Substitutions in a minibinder against ribosomal protein uL10

The target is large ribosomal subunit protein uL10 from Planctomycetota, possibly a single domain of it.

Target sequence: MSKRVKEMIIDDLRERIGDAGDMLVIDSSKVDAISDNRFRAAMRDMNITILTVKNSLARRALSEAAVASLGPSLEGPSTLVWGGEDIVSLSKVIVRWTKELATLEVKGGSVEGTSLDAAGVDALSKSPSREELIGRVVMLAQSPGSQIVGALLGPGGKLSGQLKAKSEED

Starting binder: GPPEYDSSFQFYKRVYMKLLRNLAEEDPEYAPALRKALAEAKQAKSLEEMKRVYEKYYDQLPPFYRKELQLLLEEMEAQ

All structures and binding outcomes here are computed predictions, not experimental measurements.

Step 1 is E68M, in binder helix 4. The variant is predicted to bind less strongly than the incumbent, meaning the best design so far, which for now is the starting binder. Glu68 hydrogen-bonds to the side chain and backbone of the target's Ser2 and rests against Ser2 and Val5. Methionine has a similar reach but no carboxylate, so the missing hydrogen bonds are a likely cause. The variant cannot be placed reliably on the target, which leaves its own contacts unknown.

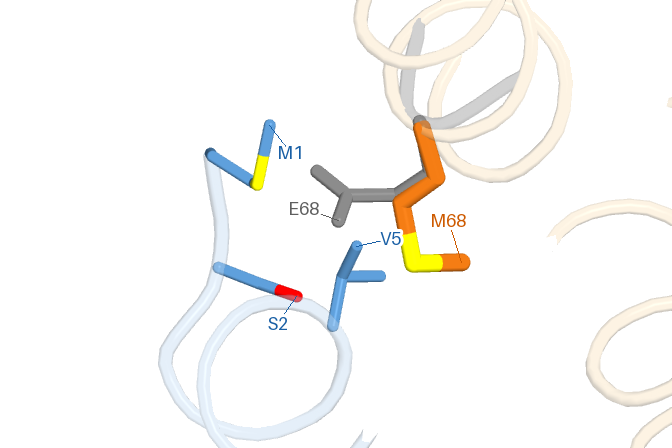
E68M overlaid on the incumbent's pose near target Met1, Ser2 and Val5, with the old side chain gray, the new one orange and target residues blue. Here and below, any dashes link polar atoms that lie close in one sampled model; some don't hold up in repeat predictions, and the text doesn't count them.

Step 2 is E68T, which greatly weakens predicted affinity for the target. Again no dependable binding arrangement emerges. Threonine can form hydrogen bonds, but it is short, uncharged and branched close to the backbone, a shape that helices tend to disfavor. Together with methionine, it suggests that neither length nor polarity alone can stand in for glutamate.

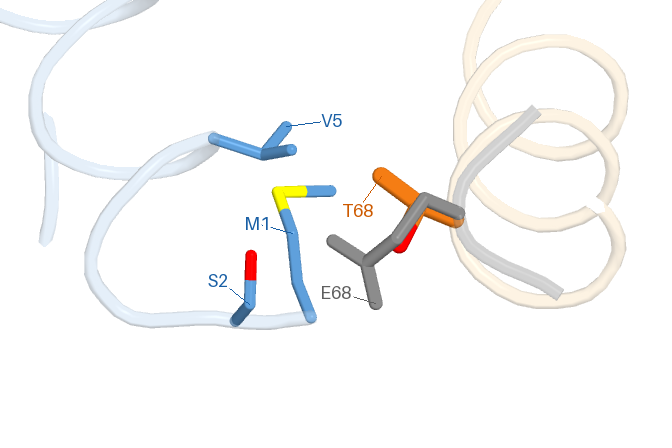
E68T overlaid on the incumbent's pose near target Met1, Ser2 and Val5.

Step 3 is Y5S, in a binder loop. Relative to the incumbent, it is predicted to strongly disfavor complex formation. Tyr5 has no consistent contact with the target at this stage, and the serine variant's placement is uncertain, so the contacts do not explain the loss.

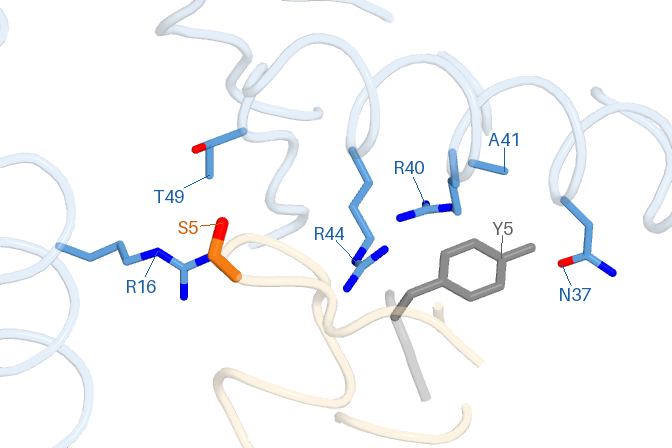
Y5S overlaid on the incumbent's pose, with target residues including Arg40, Ala41 and Arg44.

Step 4 is Y12Q, in binder helix 1, and it is modelled to bind far worse than the incumbent. Tyr12 only grazes the target's Ile9, Thr52, Val53 and Lys54, yet with glutamine the binder finds no convincing position. The ring may help shape the binding surface more than its light contacts suggest.

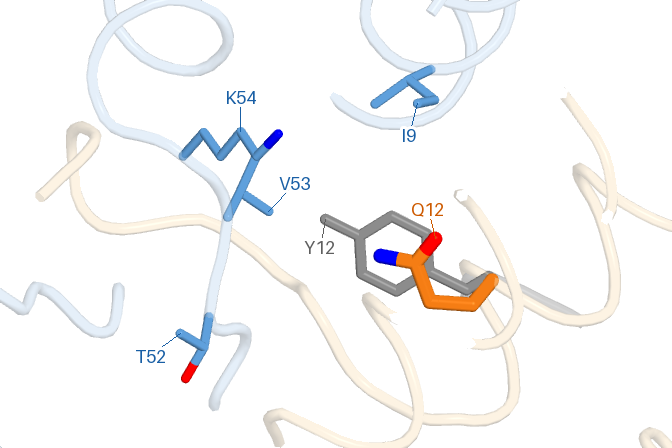
Y12Q overlaid on the incumbent's pose near target Ile9, Thr52, Val53 and Lys54.

Step 5 is L23M, and the prediction suggests that this variant binds less strongly than the incumbent. Leu23, further along helix 1, just brushes the target's Arg4. The methionine variant yields no reliable complex, and so faint a contact offers little explanation.

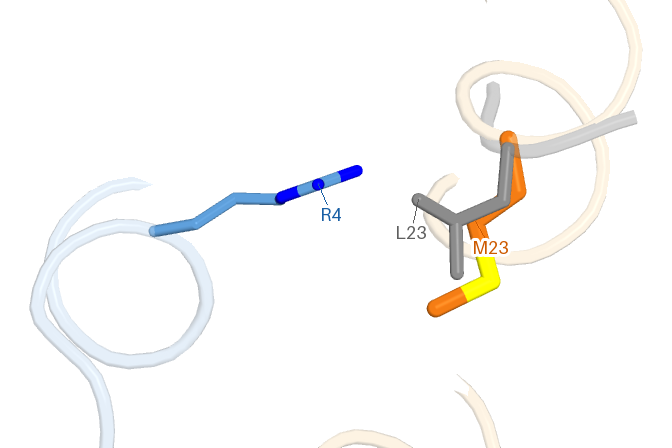
L23M shown with target Arg4.

Step 6 is S7Q, which greatly improves predicted affinity. Ser7, in helix 1, hardly reaches the target's strand residues Ile50 and Leu51. Gln7 hydrogen-bonds to the backbone of Ile48 on that strand and to Arg16 on a target helix. The longer side chain apparently carries its amide far enough to link strand and helix. S7Q is carried forward in the new incumbent.

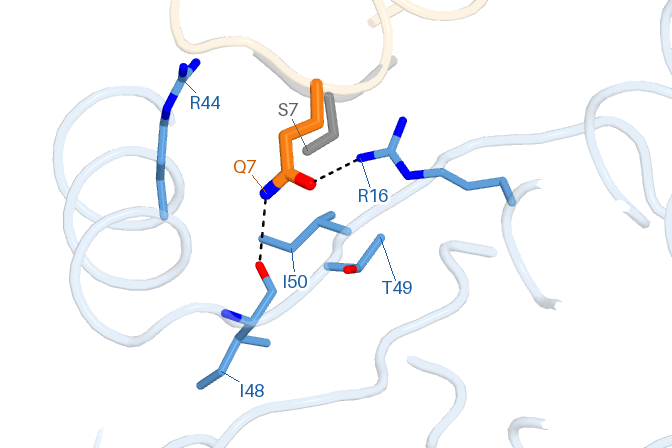
S7Q shown with target Arg16, Arg44, Ile48, Thr49 and Ile50.

Step 7 is L71E. Relative to the incumbent, it is expected to strongly favor complex formation. Leu71, in helix 4, lies against the target's Met1. Glu71 keeps that contact and adds a hydrogen bond to the backbone of target Ser2. The target's Arg4 also gains packing from binder Leu19 and a salt bridge with binder Glu68. Glutamate probably suits this spot because its nonpolar stem can still touch Met1 while its carboxylate holds the backbone near the target's N-terminus. The incumbent becomes S7Q/L71E.

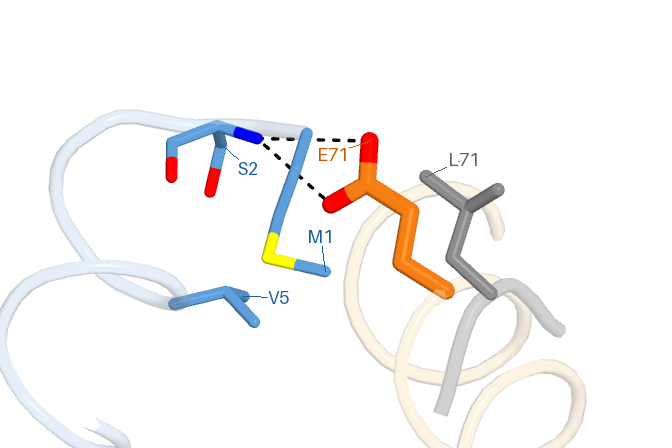
L71E shown with target Met1, Ser2 and Val5.

Step 8 is S8N, which is computed to bind better than the incumbent. Ser8, in helix 1, hydrogen-bonds to the backbone of the target's Thr52. Asn8 preserves that bond, adds another to target Arg40 and fits against target Leu51 and Thr52. There is a trade, as binder Asp6 loses a salt bridge with Arg40 and binder Tyr12 loses a hydrogen bond to the Thr52 backbone. The amide's new contacts seem to outweigh these losses, and S8N joins the incumbent.

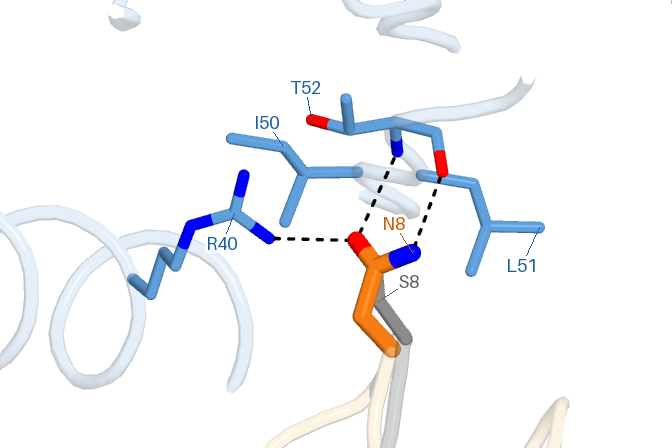
S8N shown with target Arg40, Ile50, Leu51 and Thr52.

Step 9 is V15M, and the variant is predicted to bind less strongly than the incumbent. At this helix 1 position, both valine and methionine touch the target's Met8, Ile9 and Asp12. The differences lie elsewhere: target Arg40 gains a salt bridge with binder Asp6 and a hydrogen bond with binder Gln79, while binder Gln7 loses its bond to target Arg16. The longer side chain may nudge the binder into a less favorable position.

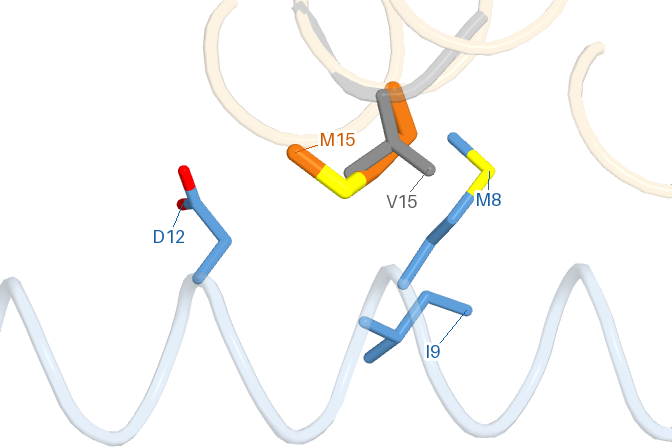
V15M shown with target Met8, Ile9 and Asp12.

Step 10 is Q7Y, which sharply weakens modelled affinity. Tyr7 leans on the target's Thr49 but lacks glutamine's hydrogen bonds to Arg16 and the Ile48 backbone. Its binder neighbor Asn8 also loses the bond to target Arg40. In return, binder Phe11 reaches target Arg16, and binder Tyr12 regains its bond to the target's Thr52 backbone. Packing by a bulky ring appears to be a poor exchange for well-placed polar contacts.

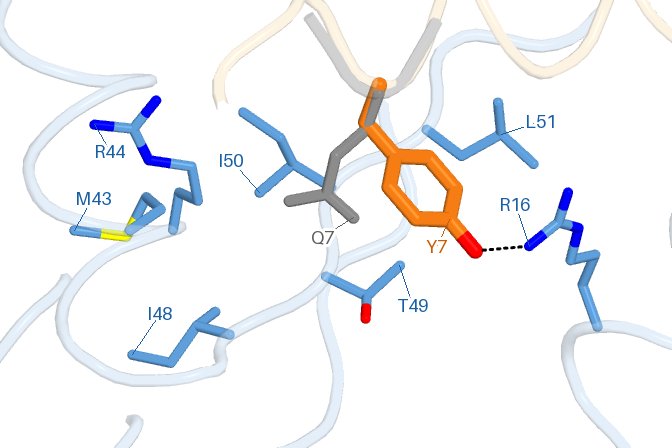
Q7Y shown with target residues including Arg16, Ile48 and Thr49.

Step 11 is N8L. Relative to the incumbent, it is predicted to strongly disfavor complex formation, and no trustworthy arrangement of the two chains results. Leucine is close to asparagine in size and shape, but its side chain cannot hydrogen-bond to the target's Arg40 or Thr52 backbone. This suggests that the value of Asn8 lies largely in its amide.

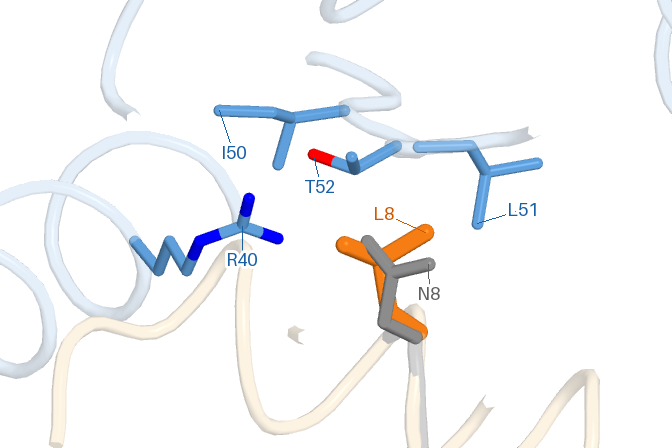
N8L overlaid on the incumbent's pose near target Arg40, Ile50, Leu51 and Thr52.

Step 12 is E71L, a return to the starting residue, and it is expected to bind far worse than the incumbent. Where Glu71 presses on the target's Met1 and bonds to the Ser2 backbone, Leu71 only skims them. Binder Leu19 loses contact with target Arg4, and binder Glu68 loses its Arg4 salt bridge and its packing against Ser2. This mirrors step 7 and supports the idea that Glu71 helps seat its neighbors.

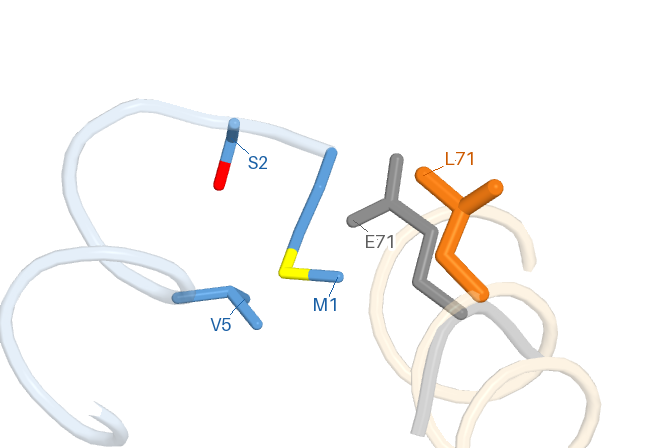
E71L shown with target Met1, Ser2 and Val5.

Step 13 is Q7N, and the prediction suggests that this variant binds much less strongly than the incumbent. Asparagine carries the same amide on a chain one carbon shorter. It bonds to the backbone of target Ile50 instead of to Arg16 and the Ile48 backbone, and binder Val15 loses contact with target Ile9. Taken with serine and tyrosine, this implies that position 7 needs both glutamine's chemistry and its reach.

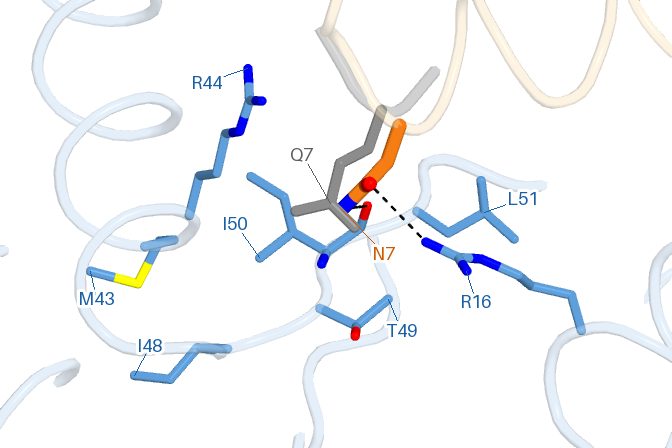
Q7N shown with target residues including Arg16, Ile48 and Ile50.

Step 14 is Y12V, which greatly weakens computed affinity. In the incumbent, Tyr12 now sits against the target's Ile9, whereas the valine variant has no well-defined place on the target. Valine is hydrophobic but much smaller, and it probably cannot fill the space the ring occupies.

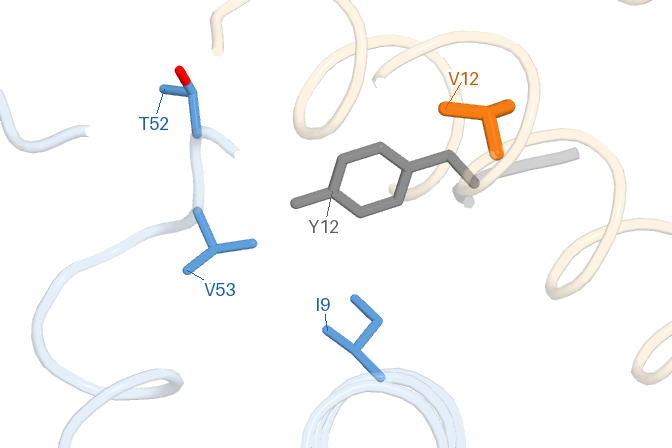
Y12V overlaid on the incumbent's pose near target Ile9, Thr52 and Val53.

Step 15 is Y5E. Relative to the incumbent, it is predicted to leave complex formation about unchanged. Tyr5 by now rests on the target's Arg44. Glu5 does too, and it adds a salt bridge to that arginine and a hydrogen bond from its own backbone. An exposed charge pair may gain little because both partners already interact well with water. Serine may have been too small for this position, though it was tried in a different background. The incumbent keeps Tyr5.

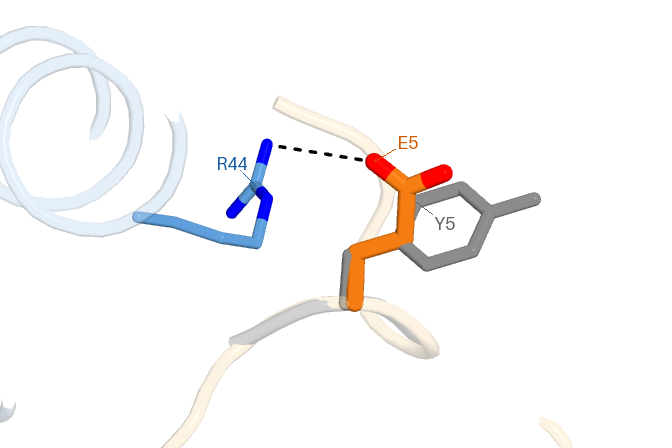
Y5E shown with target Arg44.

Step 16 is Y12W, which is modelled to bind far worse than the incumbent. Trp12 touches the target's Ile9 as tyrosine does, but binder Val15 loses contact with target Met8. The larger ring may disturb the fit of helix 1. Since glutamine and valine also fare badly, the position seems to call for tyrosine's particular size and shape.

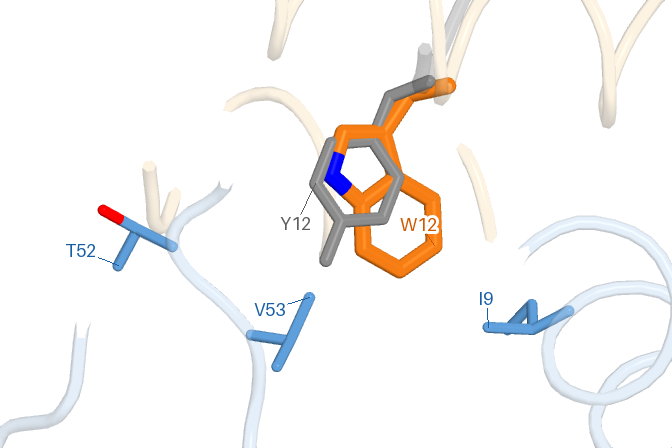
Y12W shown with target Ile9, Thr52 and Val53.

Step 17 is F11R, and the variant is predicted to bind much less strongly than the incumbent. Phe11, in helix 1, nestles among the target's Ile9, Asp12, Leu13 and Leu51, a mostly nonpolar patch between helix and strand. Arg11 keeps only the Leu51 contact and adds a hydrogen bond to the target's Thr52 backbone. Meanwhile binder Gln7 loses its bond to the target's Ile48 backbone, and binder Asn8 loses its contacts with target Arg40 and Leu51. A flexible, charged side chain likely covers this patch poorly and unsettles the polar contacts beside it.

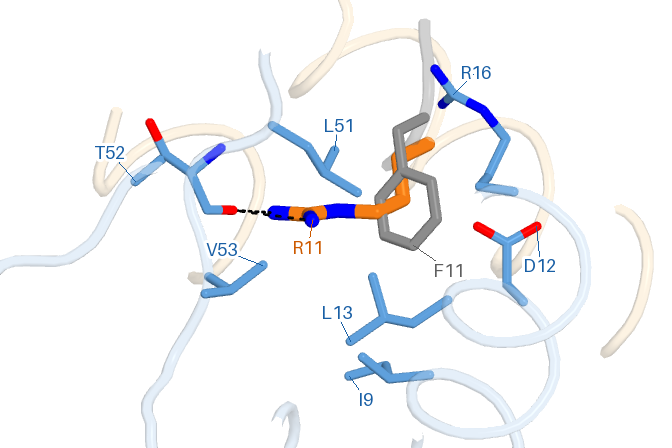
F11R shown with target residues including Ile9, Asp12, Leu13, Leu51 and Thr52.

The best design overall is S7Q/S8N/L71E. It is predicted to bind far better than the starting binder, and its interface is modelled with confidence.

Final binder: GPPEYDQNFQFYKRVYMKLLRNLAEEDPEYAPALRKALAEAKQAKSLEEMKRVYEKYYDQLPPFYRKELQELLEEMEAQ

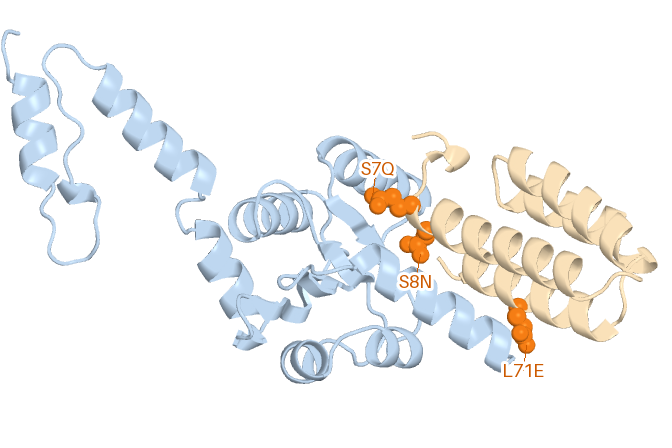
The whole final complex, with the target pale blue, the binder pale orange and the side chains that differ from the start as orange spheres.

Against this target, the predictions favor a closely fitted nonpolar center with polar contacts on either side. The center is an aromatic Phe11 on the target's Ile9, Leu13 and Leu51, with binder Tyr12, a compact Val15, Leu19 and Leu72 along the target helix that bears Val5, Met8 and Ile9. On the strand side, amides are preferred: Gln7 to reach the target's Arg16 and Ile48 backbone, and Asn8 for its Arg40 and Thr52 backbone. At the target's N-terminus, glutamates are favored at binder positions 68 and 71, where together they engage Met1, Ser2 and Arg4.

Binder Lys18, Glu26 and Glu75 form modelled salt bridges with target Asp12, Arg4 and Lys54 respectively, though, like Leu19 and Leu72, they are not varied here. Binder position 5 accepts tyrosine or glutamate beside target Arg44.

The predictions argue against nonpolar replacements at binder positions 8, 68 and 71, shorter polar residues at 7 or 68, and a ring at 7. They also disfavor arginine at 11, smaller or larger substitutes for Tyr12, methionine at 15 or 23, and serine at 5. A new contact does not by itself improve predicted binding, so each substitution is best judged together with what its neighbors gain or lose.